# Minibinder mutations against Bacteroidota NlpI

The starting design is a 64-residue minibinder that sits against lipoprotein NlpI from Bacteroidota, using its first two helices. The structures and binding effects described here are all predictions, and none has been measured.

Target sequence: MRYFFTLFAIVFLLTSCNNKEDRSSKLIRDGIQKLYAAEFEEAMEIFQKSAKLNPKNPEAWFYIGAMYQNKQDFNTAIEYYSKAIDLKNDYADAYYNRGQCWFYLGDRNNSCDDWLLAENYGRENLNELLDKCN

Starting design: METPKQRSKQLLFIAKQFYSRVKSDGSKSEAASELEDFIKNHADDLDEEDEAELRKLMAALLEQ

In silico complex, binder last:
């Protein structure tokens, strides 16, 4: 009897967690469709909903960072890319974009460190950018 | 709000997010076709310089 109630609670928690993950991922796909249509403000709202629903979704934080970078708010973009990286430490695209933000802020050391990490985690075709680091 | 040049740069940035590399389950011709559709759908907002940069990206995707 004790294992029955414990197992039921575990199954209920797992199904509730999976439902939030599924909805968070669907919101990311909806936001990406808004990006394709160049509806950037609506995309931002959708990505913010995704992050609120599942704060452990690194893509949600990545796309919020991308929306701030798109507005040329590089400092705020760096904060959100860093949150995505904290959740997924091999997130090559987040390192690449954060490196771009550092570059526009004039911080060559942080820019080049991030671009090297992006390459190490599988982002290709960085040779021209990394040549600028030396 | 946004100037036409700012709008063009925003489109350029977003296109690079989607099409800077081929996805693991995609093909180079599919990525290039999607980028061409993006350029056509937003042609009125892309300035000449930014459109040219996207077409260089498209060529690089095909020639990899």
């Amino acid at each position: 009897m004790r294992y029955f109630f414990t197992l039921f609670a575990i199954v209920f928690l797992l199904t509730s967690c999976n439902n939030k993950e599924d909805r968070s991922s669907k919101l990311i796909r909806d936001g990406i469709q808004k990006l394709y249509a160049a509806e950037f403000e609506e995309a931002m709202e959708i990505f913010q909903k995704s992050a609120k629903l599942n704060p452990k979704n690194p893509e949600a934080w990545f796309y919020i960072g991308a929306m701030y970078q798109n507005k040329q708010d590089f400092n705020t973009a760096i904060e959100y890319y860093s949150k995505a990286i904290d959740l997924k430490n091999d997130y090559a695209d987040a390192y690449y974009n954060r490196g771009q933000c550092w570059f526009y802020l004039g911080d060559r050391n942080n820019s080049c460190d991030d671009w090297l990490l992006a390459e190490n985690y599988g982002r290709e075709n960085l040779n021209e950018l990394l040549d600028k680091c030396n | 709000m946004e100037t036409p040049k700012q709008r063009s740069k925003q489109l350029l940035f977003i296109a690079k997010q989607f099409y800077s590399r081929v996805k693991s389950d995609g093909s180079k011709s599919e990525a290039a076709s999607e980028l061409e559709d993006f350029i056509k759908n937003h042609a009125d907002d892309l300035d000449e310089e930014d459109e040219a940069e996207l077409r260089k990206l498209m060529a690089a995707l095909l020639e990899q």

On binder helix 1, Q10, F13, I14 and F18 lie across a surface formed by target I32, L35, Y36, F40, A66, Q69 and N70. Binder R7, Q17 and S20 hydrogen-bond to the target's A38 backbone, N97 and R123 respectively, and R21 forms a salt bridge with target D93. From helix 2, F38 and H42 meet target Y36.

Each mutant is built on and compared with the template, the best design up to that point. All mutations are in the binder.

## E34->F/N41->L

This pair of helix 2 mutations is predicted to be beneficial. E34 only grazes target Y36 and N41 has no steady contact, whereas F34 and L41 both pack against the tyrosine. Binder R21 also gains a salt bridge with target E59. Nonpolar side chains probably cover the ring better, though this mutant cannot divide the credit between them. It becomes the template.

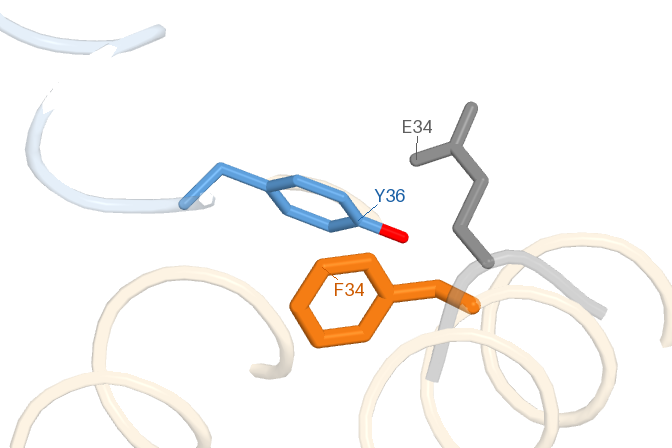
E34->F beside target Y36, with the old side chain in gray, the new one in orange and target residues in blue. In every panel, a dashed line is a polar contact in that particular model; some don't hold up in repeat predictions, and the text doesn't count them.

## F13->Q

Glutamine at position 13 is predicted to be strongly deleterious. The template's F13, on helix 1, rests on target A66, Q69 and N70, but the mutant cannot be placed reliably. A flexible amide may be a poor substitute for the ring's broad, flat face.

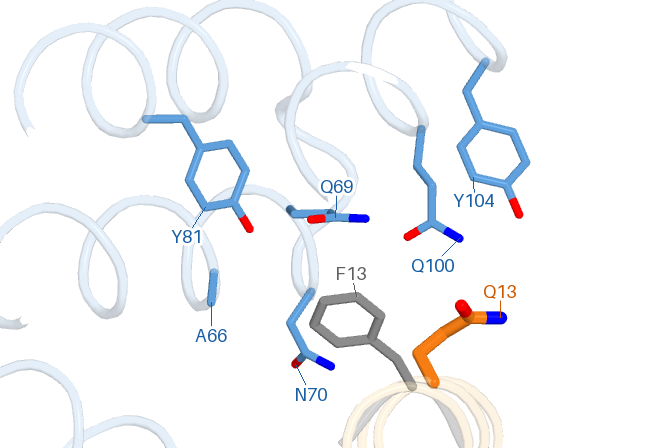
F13->Q with target A66, Q69, N70, Y81, Q100 and Y104.

## F13->L

The prediction for leucine is strongly deleterious as well. Again no dependable binding mode emerges. Since leucine is nonpolar too, the patch around target A66 seems to need phenylalanine's size or shape as well as its hydrophobicity. F13 stays.

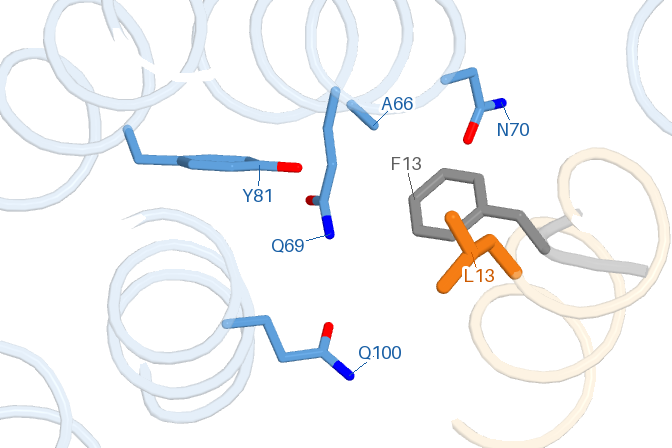
F13->L with target A66, Q69, N70, Y81 and Q100.

## Q10->T

Q10->T, on helix 1, is predicted to be highly deleterious. Like glutamine, threonine lies against target F40 and N70, and it adds a hydrogen bond to N70. Elsewhere, binder R21 gains contact with target I32, and binder K23 pairs with target E124.

However, the hydrogen bonds from binder R7 to the target A38 backbone and from R21 to target Y63 disappear, as does binder I14's contact with N70. The short, β-branched side chain may seat the helix differently, but these mixed changes do not fully explain the penalty.

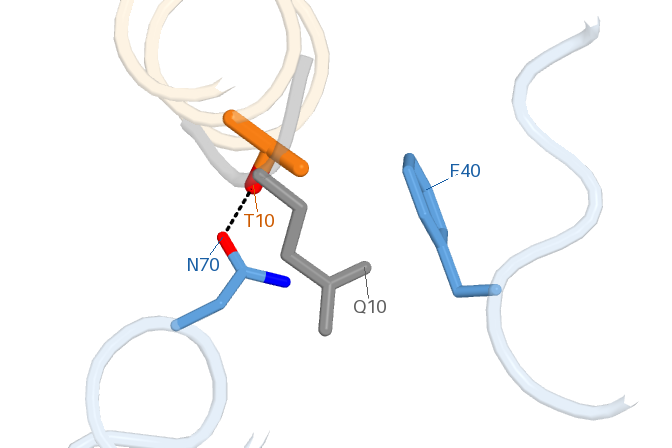
Q10->T with target F40 and N70.

## Q10->K/F13->E

Together, these mutations are predicted to be severely deleterious. They put charges where Q10 meets target F40 and N70 and where F13 covers target A66, and the binder's position becomes uncertain. Losing F13 could suffice, so lysine's own effect is unknown.

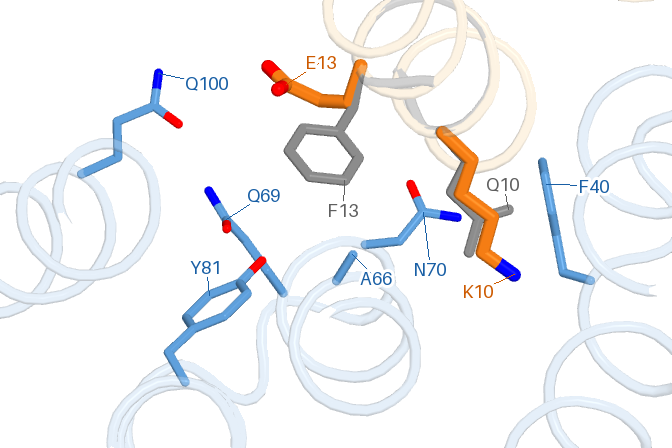
Q10->K/F13->E laid onto the template's pose, with target F40, A66, Q69, N70, Y81 and Q100.

## L11->I

Isoleucine at position 11 is predicted to be beneficial. L11, on helix 1, only brushes target F40 and the loop residue A38, while I11 packs against both. Branching closer to the backbone may fit this edge better, although binder I14 loses contact with target N70. The template now includes I11.

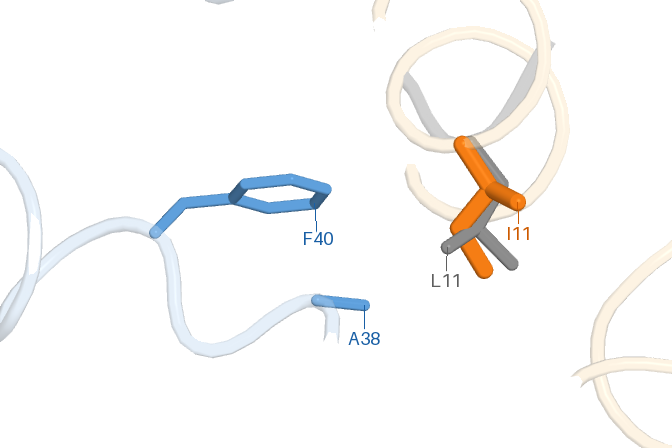
L11->I with target A38 and F40.

## Q10->V

A strongly deleterious effect is predicted for Q10->V. Glutamine's contacts with target F40 and N70 give way to an unresolved pose. Valine and threonine are both short and β-branched, which suggests that this position needs more reach or tolerates branching poorly. Q10 is kept.

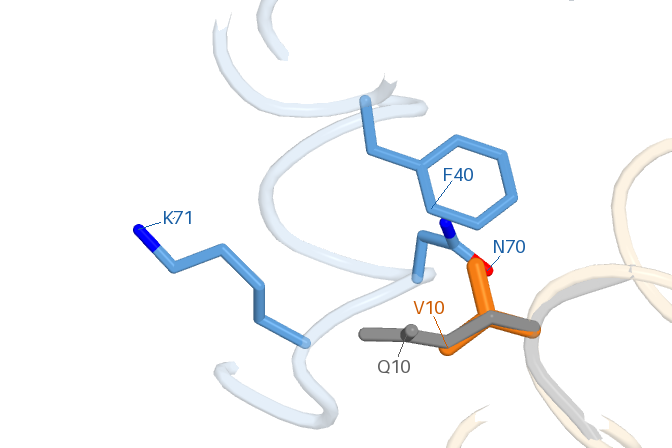
Q10->V laid onto the template's pose, with target F40, N70 and K71.

## Q17->L

This helix 1 mutation is predicted to be neutral. Glutamine hydrogen-bonds to target N97, while leucine packs against target F62, and binder I14 regains target N70. The new nonpolar contacts plausibly offset the lost bond. The template keeps Q17.

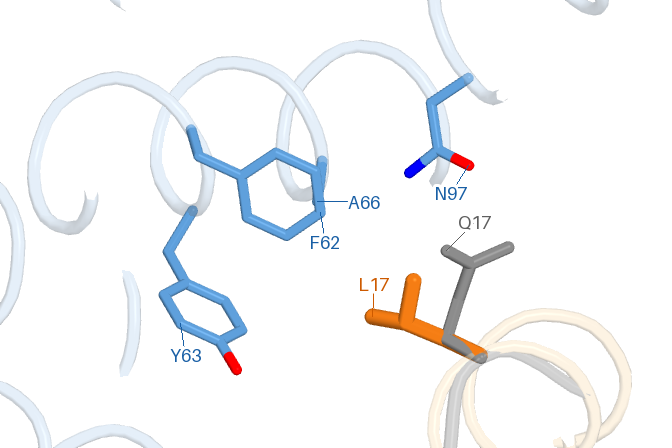
Q17->L, with the old binder laid onto the new pose, near target F62, Y63, A66 and N97.

## R7->H/F13->E

The double mutant is predicted to be highly deleterious. H7 lies against target A38 and F40 in place of arginine's hydrogen bond to the A38 backbone. E13 gives up phenylalanine's packing and only skims target N70, Q72 and Y104.

The binder shifts, with its Q10 gaining hydrogen bonds to target N70 and its Q17 losing the bond to target N97. Loss of the ring is a likely contributor, but histidine's share cannot be separated.

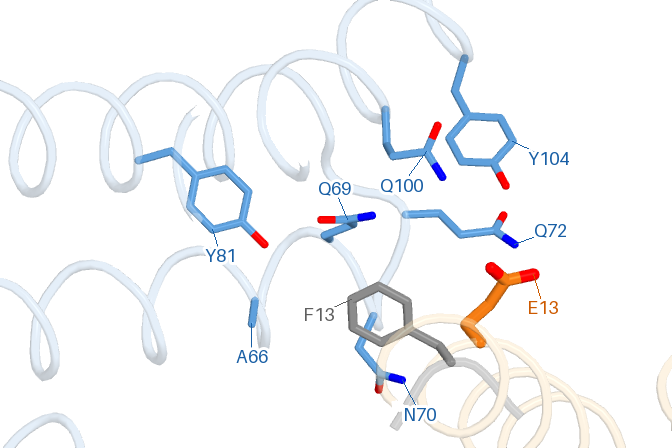
F13->E with target A66, Q69, N70, Q72, Y81, Q100 and Y104.

## F18->N

F18->N is predicted to be severely deleterious. F18, on helix 1, covers the hydrophobic patch of target I32, L35 and Y36, and with asparagine no reliable complex is found. A small polar amide probably cannot supply the nonpolar surface this patch needs.

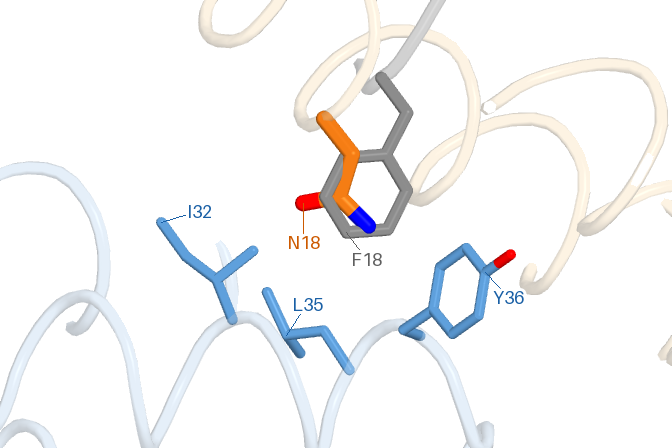
F18->N with target I32, L35 and Y36.

## F38->W

Tryptophan comes out neutral in the prediction. Either ring at this helix 2 position rests against target Y36, so the extra bulk seems to be tolerated without adding anything useful. F38 remains in the template.

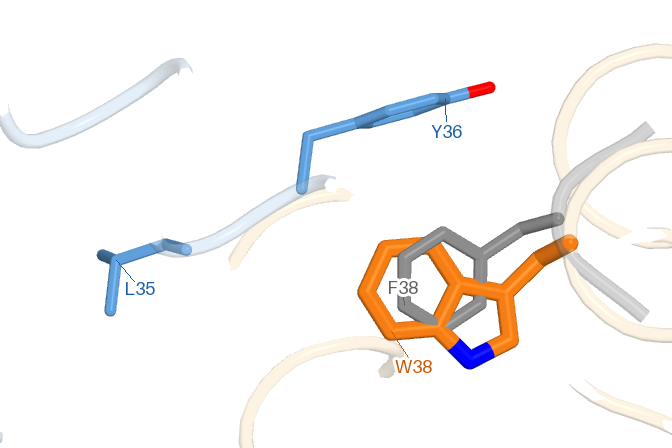
F38->W with target L35 and Y36.

## L41->S

Serine at position 41 is predicted to be deleterious. It scarcely reaches target Y36, where leucine packs, and neighbouring binder H42 loses contact with target A38. Binder I14 recovers target N70. The result suggests that leucine's nonpolar bulk contributes in its own right, and L41 is retained.

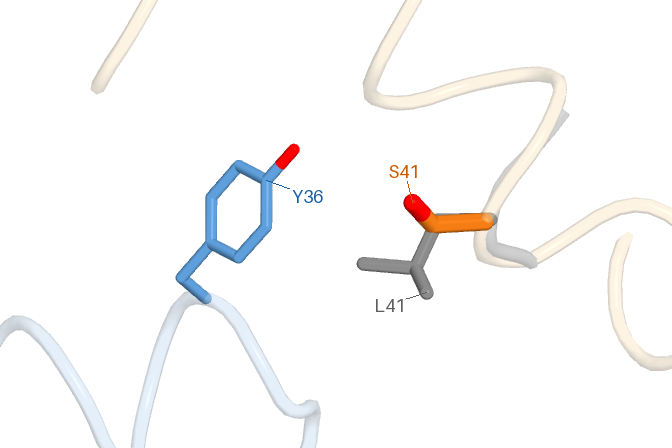
L41->S with target Y36.

## R7->Y/Q10->L

For this pair, the predicted effect is strongly deleterious. It replaces both the arginine bonded to the target A38 backbone and the glutamine lying on target F40 and N70, leaving no trustworthy pose. Neither mutation is tested alone, so the cause stays open.

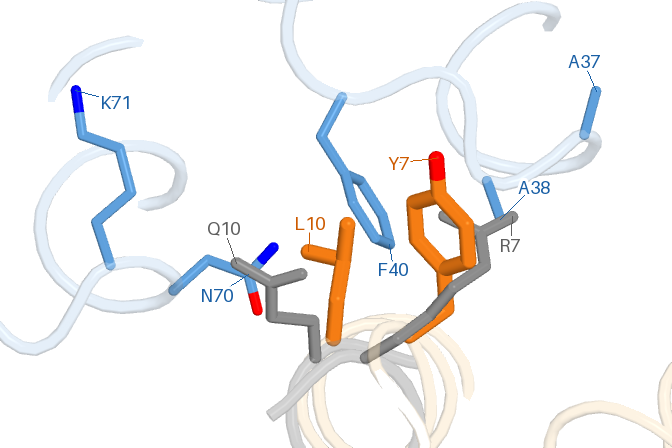
R7->Y/Q10->L laid onto the template's pose, with target A37, A38, F40, N70 and K71.

## R7->M

R7->M is predicted to be highly deleterious. Methionine cannot donate arginine's hydrogen bond to the target A38 backbone and makes only glancing contact with target F40. Binder I11 also loses F40, though binder I14 regains target N70. Arginine's charge or hydrogen-bond donors may help settle the start of helix 1, and it is kept.

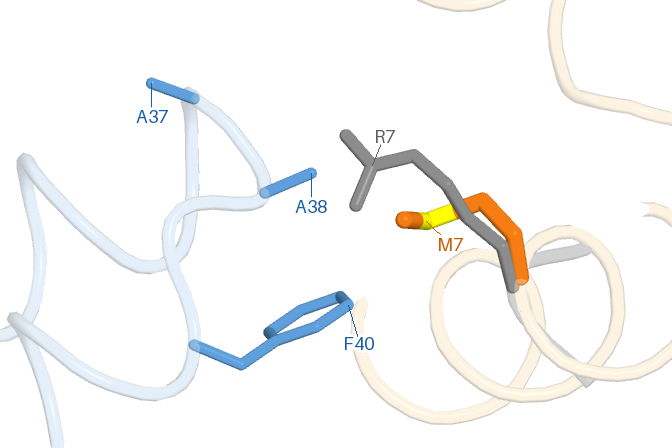
R7->M with target A37, A38 and F40.

## F18->I

F18->I is predicted to be beneficial. Isoleucine covers the same target I32, L35 and Y36 as phenylalanine. Binder I14 regains target N70, binder S20 hydrogen-bonds to target D93, and binder R21 packs against target I32. Unlike asparagine, isoleucine keeps the site nonpolar, and its compactness may let the helix settle better.

Meanwhile, binder R7 loses its bond to the target A38 backbone, and binder I11 loses target A38 and F40. Those contacts alone therefore may not explain the earlier results at positions 7 and 11. This mutant becomes the template.

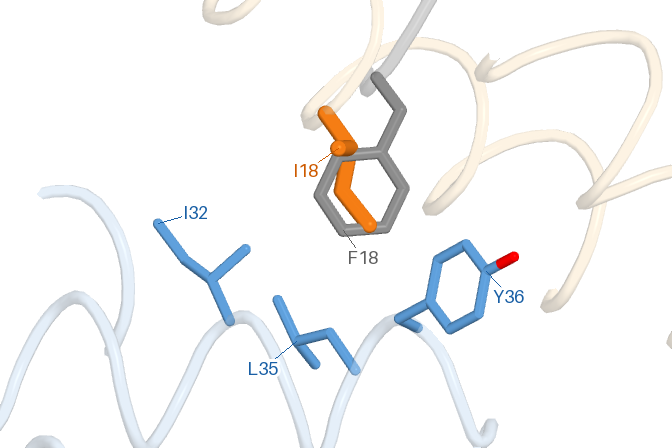
F18->I with target I32, L35 and Y36.

## F34->K

Lysine at position 34 is predicted to be strongly deleterious. It makes little contact with target Y36, where phenylalanine packs, and binder K23 loses its salt bridge with target E124. Like the original glutamate, a flexible, charged side chain appears to cover the tyrosine poorly. F34 stays.

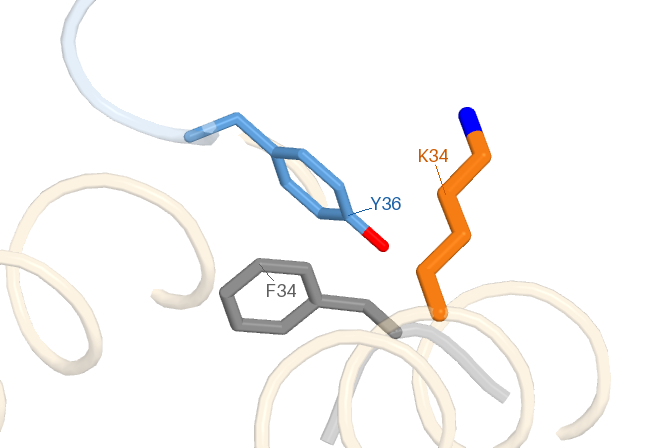
F34->K with target Y36.

## The final design

The best design carries L11->I/F18->I/E34->F/N41->L. Together these mutations are predicted to be highly beneficial relative to the start, and the interface is modelled with confidence.

Final sequence: METPKQRSKQILFIAKQIYSRVKSDGSKSEAASFLEDFIKLHADDLDEEDEAELRKLMAALLEQ

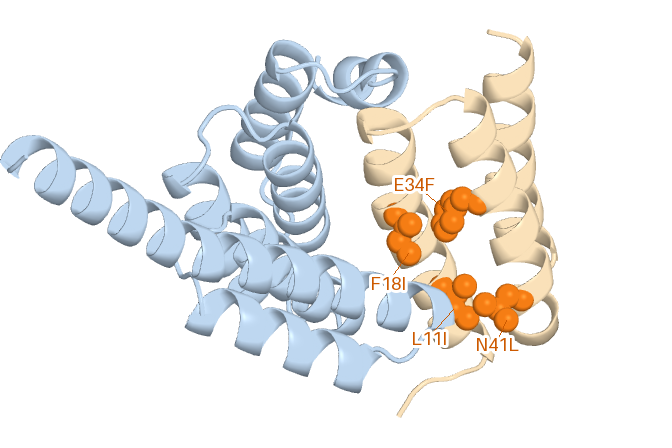
The final complex, with the target in pale blue, the binder in pale orange and side chains that differ from the start as orange spheres.

## What the predictions favor against NlpI

The predictions favor nonpolar cover around target Y36. On binder helix 2, that means phenylalanine at 34, an aromatic ring at 38 and leucine at 41, with H42 hydrogen-bonded to the tyrosine's backbone. On helix 1, position 18 needs a hydrophobe against target I32, L35 and Y36, with isoleucine preferred to phenylalanine.

Helix 1 also does best with F13 over target A66, Q69 and N70, and with Q10 against target F40 and N70, alongside I14. R7 and I11 are favored even though their contacts do not persist in the final model, while position 17 accepts glutamine or leucine. Binder S20, R21 and K23 make polar links to target D93, E59 and E124 respectively, but are not tested by mutation.

The changes to avoid, by these predictions, are replacing F13, even with leucine, short β-branched residues at 10, methionine at 7, and polar or charged side chains at 18, 34 or 41.